# Redesigning an antibody against a DUF1893 protein

The target was the DUF1893 domain-containing protein from Falseniella ignava.

Target sequence: MTLESVIKLLHDEDYALVIEHQEQVYPFEGRGIRPLYEVYRHQKALLNQSLVADKVSGKAHAMLCVAGGAKAVYADLMSADATEIYQSNGIHYEYGQSVPHILNRDRSDLCPIEQLAGDLTPDCVESLCIRIESFFEKIAQNQKGK

Starting antibody Fv, numbered sequentially along each chain: VH: EVKLLESGPGLVQPSQTLSLTCTVSGFSLTFYIDSWVRQPPGKGLEWIAAINDFDSTEYNSALKSRLSINRDTSKSQVFLKMNSLQTEDTAIYFCTRGPAGSAPQYWGPGTMVTVSS VL: DIQMTQSPPSLSASLGDKVTITCQASQDILGKLAWYQQKPGKAPRQLIRYAELLALGTPSRFSGSGSGRDFSFSISNVASEDIASYYCLQFRNGRTFGAGTKLEIK

Computed backbone of the complex, before any changes:
């Protein structure tokens, strides 16, 4: 399979994430980094030698793709940090648009997930996962505390 | 509100070791990086060292051989040691805190260190 | 190591002017640049984050722009309270301040 065919499925079916692994295609729904993060935590083998298409790839996303062993990654929007990580690790990457940083919706600050990845070296994926879990727990607690 | 307060010896003799302490209160950041920045009288700002909430350290390459930065999270303190002081190390030393991987957001008032015989 | 070249070293303006200060990095810093204001005898204050984002409490007459190696900081409608020294800071690898720009009002 080609990265082009994986990208086409992402766009035509409006999935959040599409992974090709060993000639099988795995589409995912959801938002933000959560679909990729869940794959990394619970189905990490799917990332090994995979083709990945997502809507956004920032530093956190790139760290997970590299740690999972992805072969090639496409994103509609890709940050400068993500391209540095893919280049440094020999991962083929393509994008619709390149940006210096992934911003929040109103463009007043960095995306929260990108802030969590901020100072981590690309090989500190365990620390990244701890921060992502803490962030998700904080969001869940805020909604239940109502 | 976040406050940083530096403390140090004030006057130190050449060849001695500088020890500075920064005490942080009013904590508001979950993940952060702390830095020391100095400013010689009448001159610009010079970054010295940084340490993050995972104890990863960075040093100014020109000073690295003389520097050690450490922290004690139980006391909310950050420490700077600088060996082999010279008169050129006379400066105001600022403690800073910012979001992890980012630039300084909060600054202490600074502490003056004079290196003189 | 990343070097920062800030210019001009000093700048004289009239009230209401627009002024611009530049910083050039020795290599691409991926937009990881901040701008600081320092008044005499005070600690620096962060004005701009990530080249273009206003820090908390920064008046909108302050702005930043740039990418790659080349960055600009501007003050529109200069006021007397803007008398200060201004510094850029790169934070891609280590931290490096520019040499500073002293702003004076005529």

All structures and effects on binding here are a prediction model's informed guesses, not measurements.

## 1. VH F31→M and VL L53→K

VH F31, in CDR-H1, rested against target L116 and R131, while VL L53, in CDR-L2, touched target D109. With methionine and lysine in their places, the variant was expected to bind far less avidly than the starting design, which remained the reference.

No reliable binding pose emerged. Lysine beside an aspartate looks attractive on paper, but there were no contacts to show what either change had done.

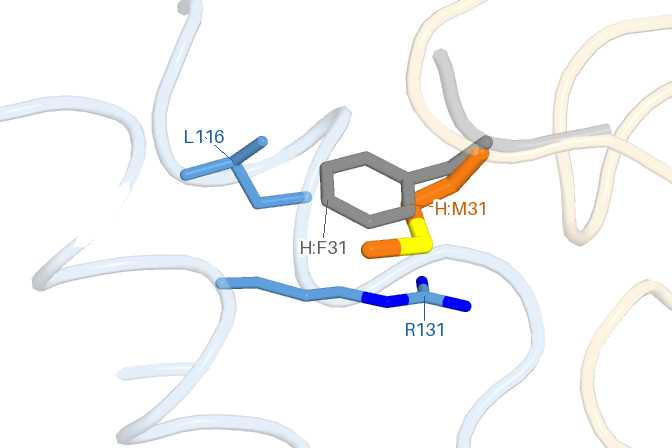
VH F31→M overlaid on the reference pose, with the old side chain gray, the new one orange, and target L116 and R131 blue. Dashes in these pictures mark polar contacts in a single prediction; the text follows the consensus of the predictions, so the two can differ.

## 2. VH F54→Q and VL R92→K

VH F54, in CDR-H2, lay against target S127 and R131, and VL R92, in CDR-L3, formed a salt bridge with target E84. With glutamine and lysine, predicted binding came out stronger, and this variant became the reference.

VH Q54 only grazed target L120, S127 and R131, while VL K92 kept the bridge. The aromatic ring was apparently dispensable, though the contacts did not explain the gain.

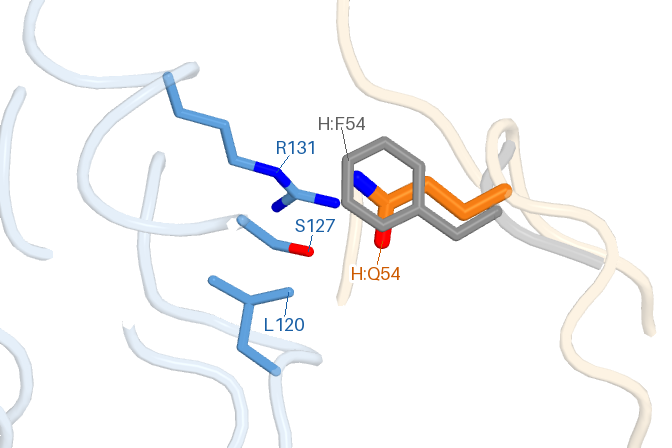
VH F54→Q beside target L120, S127 and R131.

## 3. VL L30→Y and VL Y50→G

VL L30, in CDR-L1, touched A80 on a target helix, and VL Y50, in CDR-L2, sat against target loop residues H101 and L110. Changing them to tyrosine and glycine was predicted to be highly unfavorable for binding.

The antibody could not be placed with confidence. Glycine leaves nothing to replace an aromatic ring's packing, a plausible cause, although the larger side chain at VL 30 may also have interfered.

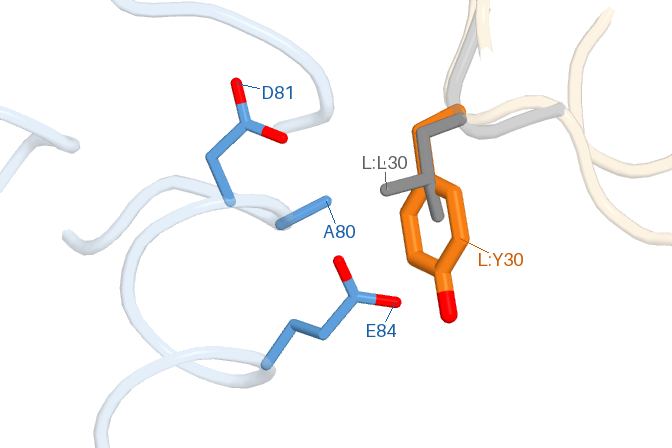
VL L30→Y overlaid on the reference pose, near target A80, D81 and E84.

## 4. VL L30→H, VL R49→H and VL L53→A

VL L30 contacted target A80. The framework residue VL R49 formed a salt bridge with target D109, which VL L53 also touched. With two histidines and an alanine, the variant was expected to bind far more avidly, and all three changes entered the reference.

VL H30 lay against target A80 and E84, hydrogen-bonded to D81 and made a backbone hydrogen bond to H101. VL H49 stayed against target D109 and hydrogen-bonded to the backbone of S108, a residue VL A53 now touched. Nearby, VL Y50 gained a backbone hydrogen bond to target H101, and VL E52 gained contact with target L103 and a salt bridge to R107.

Histidine can both pack and hydrogen-bond, which seemed to suit these polar patches. Smaller side chains at VL 49 and 53 may also have let CDR-L2 settle closer, but no single change could be credited.

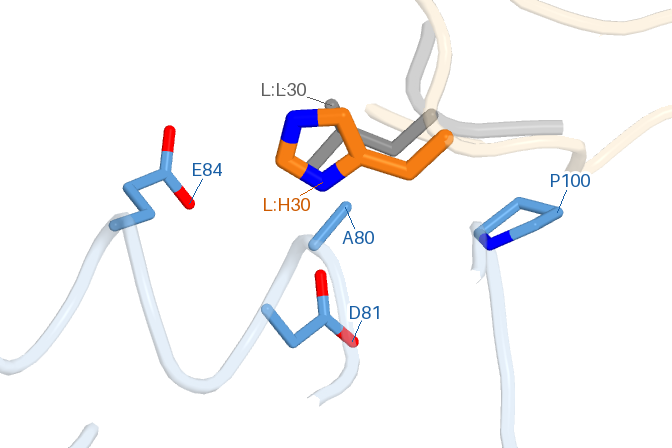
VL L30→H beside target A80, D81, E84 and P100.

## 5. VH F31→N and VH G101→Y

VH F31 leaned on target L116 and R131, while VH G101, in CDR-H3, only brushed target G118 and D119. With asparagine and tyrosine, computed binding came out much weaker than for the reference.

VH Y101 hydrogen-bonded to target D109 and contacted L110, Q115 and G118. However, the pose shifted, VH N31 kept only a faint touch on target R131, and VH N52 lost its hydrogen bond to target D119. The tyrosine's new contacts apparently could not repay those losses.

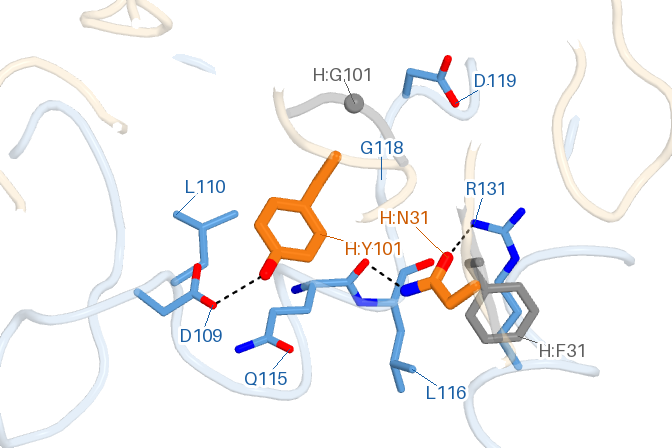
VH G101→Y and VH F31→N among target D109, L110, Q115, L116, G118, D119 and R131.

## 6. VH G101→D and VL G31→Y

Both glycines skimmed target loops: VH G101 at target G118 and D119, and VL G31, in CDR-L1, at target P100 and H101. Introducing aspartate and tyrosine was modelled as strongly unfavorable for binding.

There was no dependable pose to inspect. Aspartate may have been repelled by target D119, or tyrosine may have lacked room.

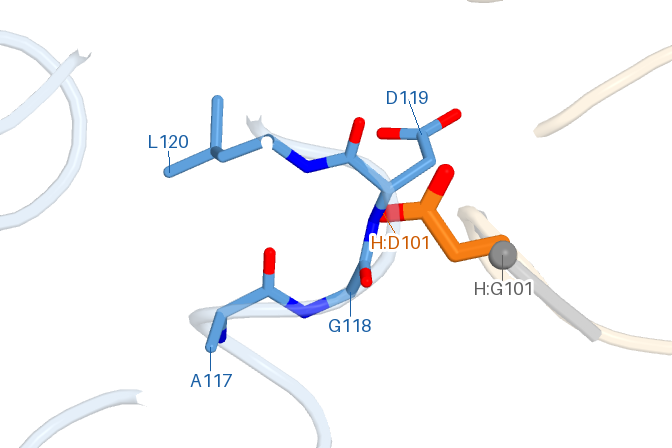
VH G101→D overlaid on the reference pose, near target A117, G118, D119 and L120.

## 7. VL E52→D and VL A53→N

In CDR-L2, VL E52 touched target L103 and paired with R107, while VL A53 rested on target S108. The variant with aspartate and asparagine was expected to bind far less avidly than the reference.

Its placement was uncertain. Aspartate keeps the charge but is one carbon shorter, so it may have fallen short of target R107. Asparagine could also have crowded the loop.

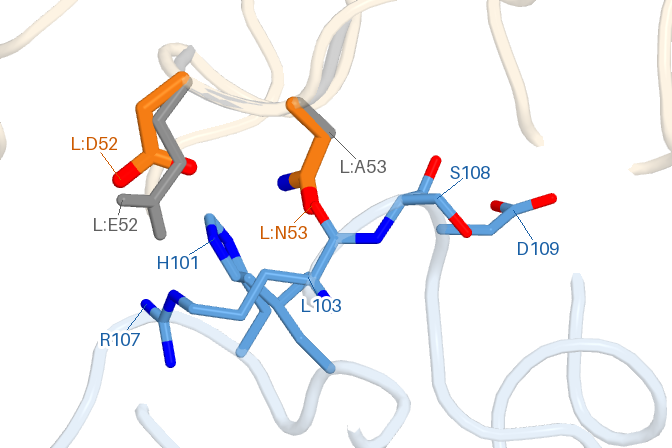
VL E52→D and VL A53→N overlaid on the reference pose, near target L103, R107 and S108.

## 8. VH S102→G, VL H30→L and VL H49→R

VH S102, in CDR-H3, had no consistent target contact. VL H30 engaged target A80, D81, E84 and H101, and VL H49 met target S108 and D109. With glycine added and both histidines reverted, predicted binding came out far weaker.

VL R49 kept the contacts at its position and added a salt bridge to target D109. VL L30 retained target A80 and H101 but lost D81 and E84. VL K92 lost its salt bridge, and a backbone hydrogen bond to target H101 passed from VL Y50 to VL G31. The looser hold on the acidic helix seemed the likeliest cost.

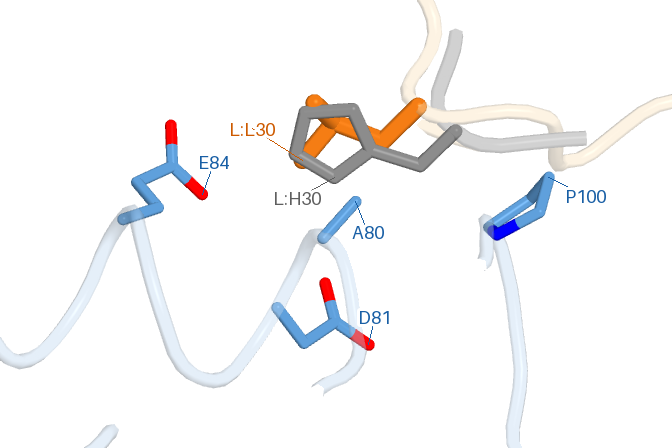
VL H30→L beside target A80, D81, E84 and P100.

## 9. VL G31→S and VL K92→S

VL G31 lightly touched target P100 and H101, and VL K92 paired with target E84. Serine at both positions was predicted to be very unfavorable for binding.

No trustworthy complex resulted. Neutral serine cannot form the salt bridge, which may have mattered, as may the loss of glycine's compactness and flexibility.

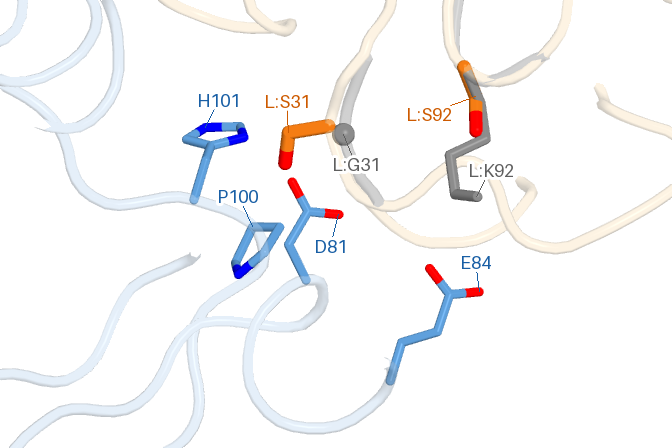
VL G31→S and VL K92→S overlaid on the reference pose, near target D81, E84, P100 and H101.

## 10. VL H30→R and VL K92→R

VL H30 sat against target A80 and E84 and hydrogen-bonded to D81 and H101, while VL K92 bridged to target E84. The double-arginine variant was expected to bind much less avidly than the reference.

VL R30 kept the packing and formed salt bridges with target D81 and E84, and VL R92 also paired with target E84. The backbone bond from VL 30 to target H101 disappeared, but the contacts hardly explained so large a drop. Extra charge pairing was evidently not enough.

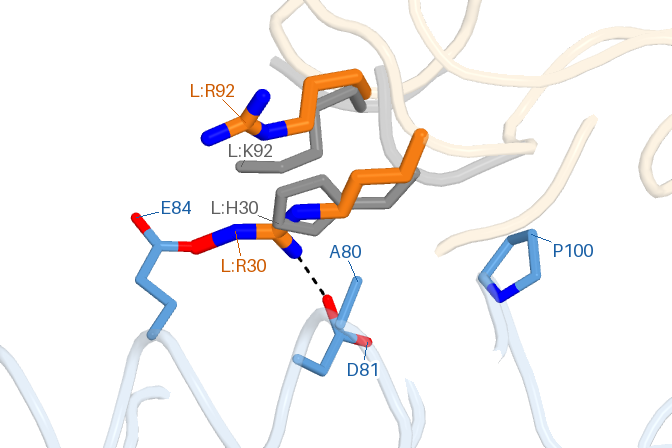
VL H30→R and VL K92→R beside target A80, D81, E84 and P100.

## 11. VH F31→M and VH D55→G

VH F31 contacted target L116 and R131, both in helices, while VH D55, in CDR-H2, had no lasting target partner. With methionine and glycine, computed binding came out stronger, making this variant the reference.

VH M31 kept the same partners, and VH G55 made no stable contact. Flexible methionine may fit well against leucine and the hydrocarbon stem of arginine, while glycine may have relaxed CDR-H2 or removed an unhelpful charge. Since variant 1 also carried this methionine, VL L53→K became the likelier culprit there, although the backgrounds differed.

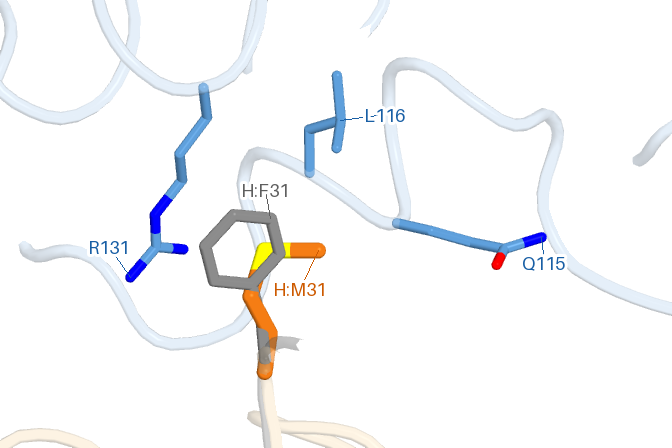
VH F31→M beside target Q115, L116 and R131.

## 12. VH A100→N, VH G101→N and VL A53→N

VH A100 and G101, in CDR-H3, grazed target G118 and D119, and VL A53 touched target S108. Asparagine at all three sites was predicted to be highly unfavorable for binding.

The pose was unresolved. Each change enlarged a small residue close to the target, so crowding was a reasonable guess.

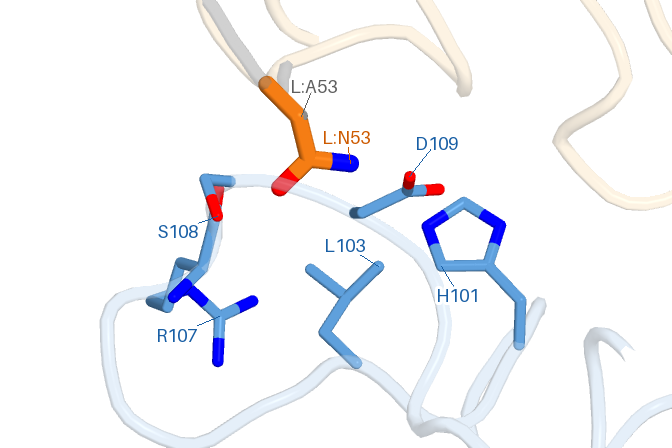
VL A53→N overlaid on the reference pose, near target R107, S108 and D109.

## 13. VH N52→Y, VH A100→M and VL G31→E

VH N52, in CDR-H2, hydrogen-bonded to target D119. VH A100 brushed target G118 and D119, as VL G31 did target P100 and H101. With tyrosine, methionine and glutamate, the variant was expected to bind far less avidly than the reference.

No convincing arrangement was found. Losing the asparagine's hydrogen bond or adding bulk beside either target loop could have been responsible.

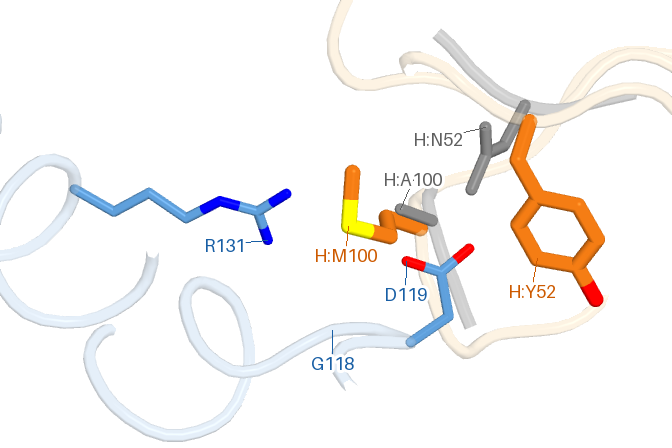
VH N52→Y and VH A100→M overlaid on the reference pose, near target G118, D119 and R131.

## 14. VH M31→T and VL Y50→F

VH M31 spanned target L116 and R131. VL Y50 lay against target H101 and L110, with a backbone hydrogen bond to H101. With threonine and phenylalanine, modelled binding came out much weaker.

VH T31 kept target R131 but lost L116, and VL F50 kept its packing but lost the hydrogen bond. VH D53 gained a salt bridge to target R131, without rescuing the variant. Threonine was probably too short, and removing the tyrosine hydroxyl may have subtly repositioned CDR-L2.

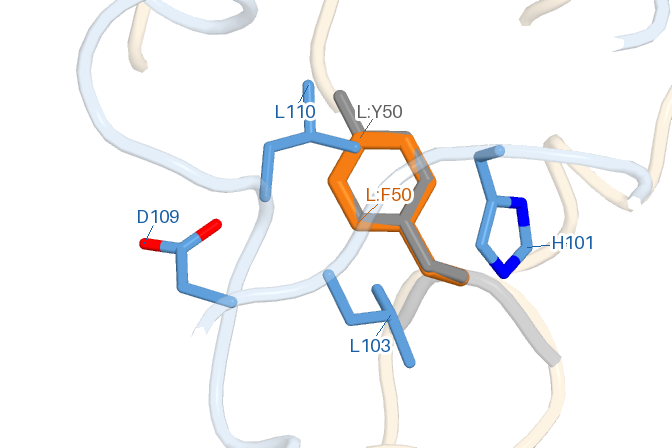
VL Y50→F beside target H101, L103, D109 and L110.

## 15. VL Y50→F and VL E52→R

VL Y50 engaged target H101 and L110, while VL E52 touched target L103 and paired with R107. Substituting phenylalanine and arginine was computed to be strongly unfavorable for binding.

The complex was too uncertain to read. Arginine would face the like charge of target R107, a likely penalty, though VL Y50→F was also suspect after variant 14.

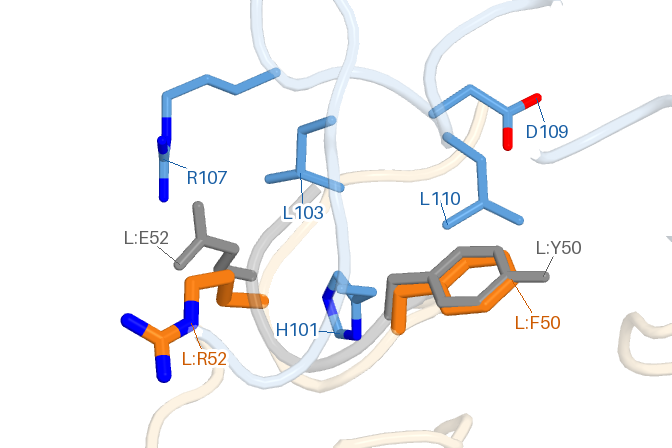
VL Y50→F and VL E52→R overlaid on the reference pose, near target H101, L103, R107 and L110.

## 16. VL H30→R and VL A53→L

VL H30 rested on target A80 and E84 and hydrogen-bonded to D81, while VL A53 met target S108. The variant with arginine and leucine was expected to bind far less avidly than the reference.

It yielded no reliable pose. Leucine may have undone the close fit of CDR-L2, and arginine at VL 30 had already accompanied a large predicted loss in variant 10.

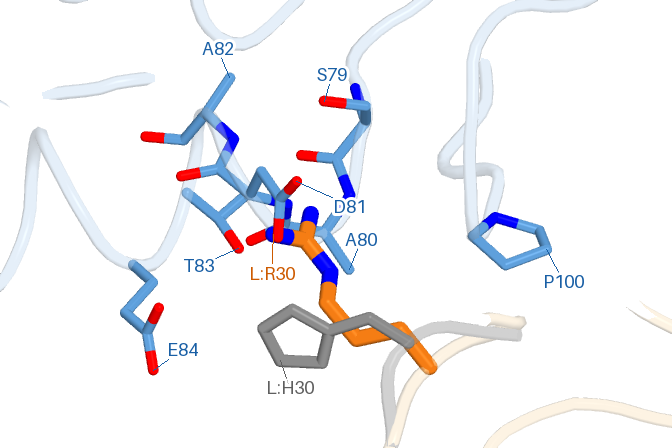
VL H30→R overlaid on the reference pose, near target A80, D81 and E84.

## What the target wants

Variant 11 was the best overall, with a confidently modelled interface and predicted binding far stronger than at the start. It carried VH F31→M, F54→Q and D55→G, together with VL L30→H, R49→H, L53→A and R92→K.

Final sequence: VH: EVKLLESGPGLVQPSQTLSLTCTVSGFSLTMYIDSWVRQPPGKGLEWIAAINDQGSTEYNSALKSRLSINRDTSKSQVFLKMNSLQTEDTAIYFCTRGPAGSAPQYWGPGTMVTVSS VL: DIQMTQSPPSLSASLGDKVTITCQASQDIHGKLAWYQQKPGKAPRQLIHYAEALALGTPSRFSGSGSGRDFSFSISNVASEDIASYYCLQFKNGRTFGAGTKLEIK

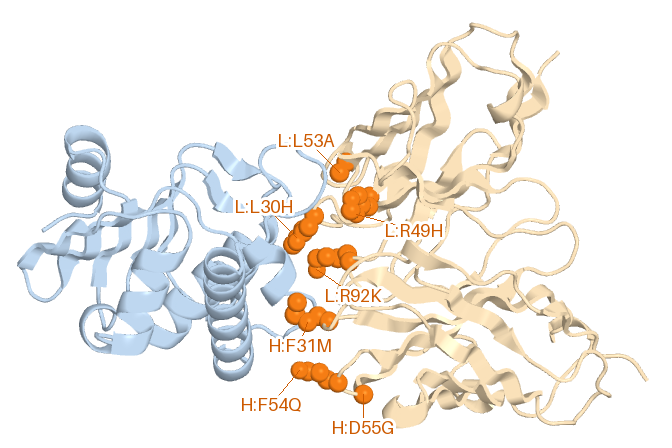
The final complex, with the target pale blue, the antibody pale orange and side chains that differ from the start as orange spheres.

Because changes always came in groups, preferences at single positions remain inferences. VL carried most of the interface. Against the target's acidic helix, the predictions favored a histidine that both packs and hydrogen-bonds at VL 30, with lysines at VL 32 and 92 pairing with target D81 and E84. Along the target loop from H101 to L110, they favored hydrogen-bonding histidine at VL 49, tyrosine at VL 50, glutamate's charge and reach at VL 52, and small alanine at VL 53.

On VH, they favored a long hydrophobic side chain at 31 to meet target L116 and R131, and asparagine at VH 52 to bond with target D119.

The predictions argued against enlarging VL G31, VL A53, VH A100 or VH G101, shortening VH 31 to a polar residue, or trimming VL Y50. Nor did they reward adding positive charge simply because a target acid lay nearby: a close fit with well-placed hydrogen bonds appeared to count for more.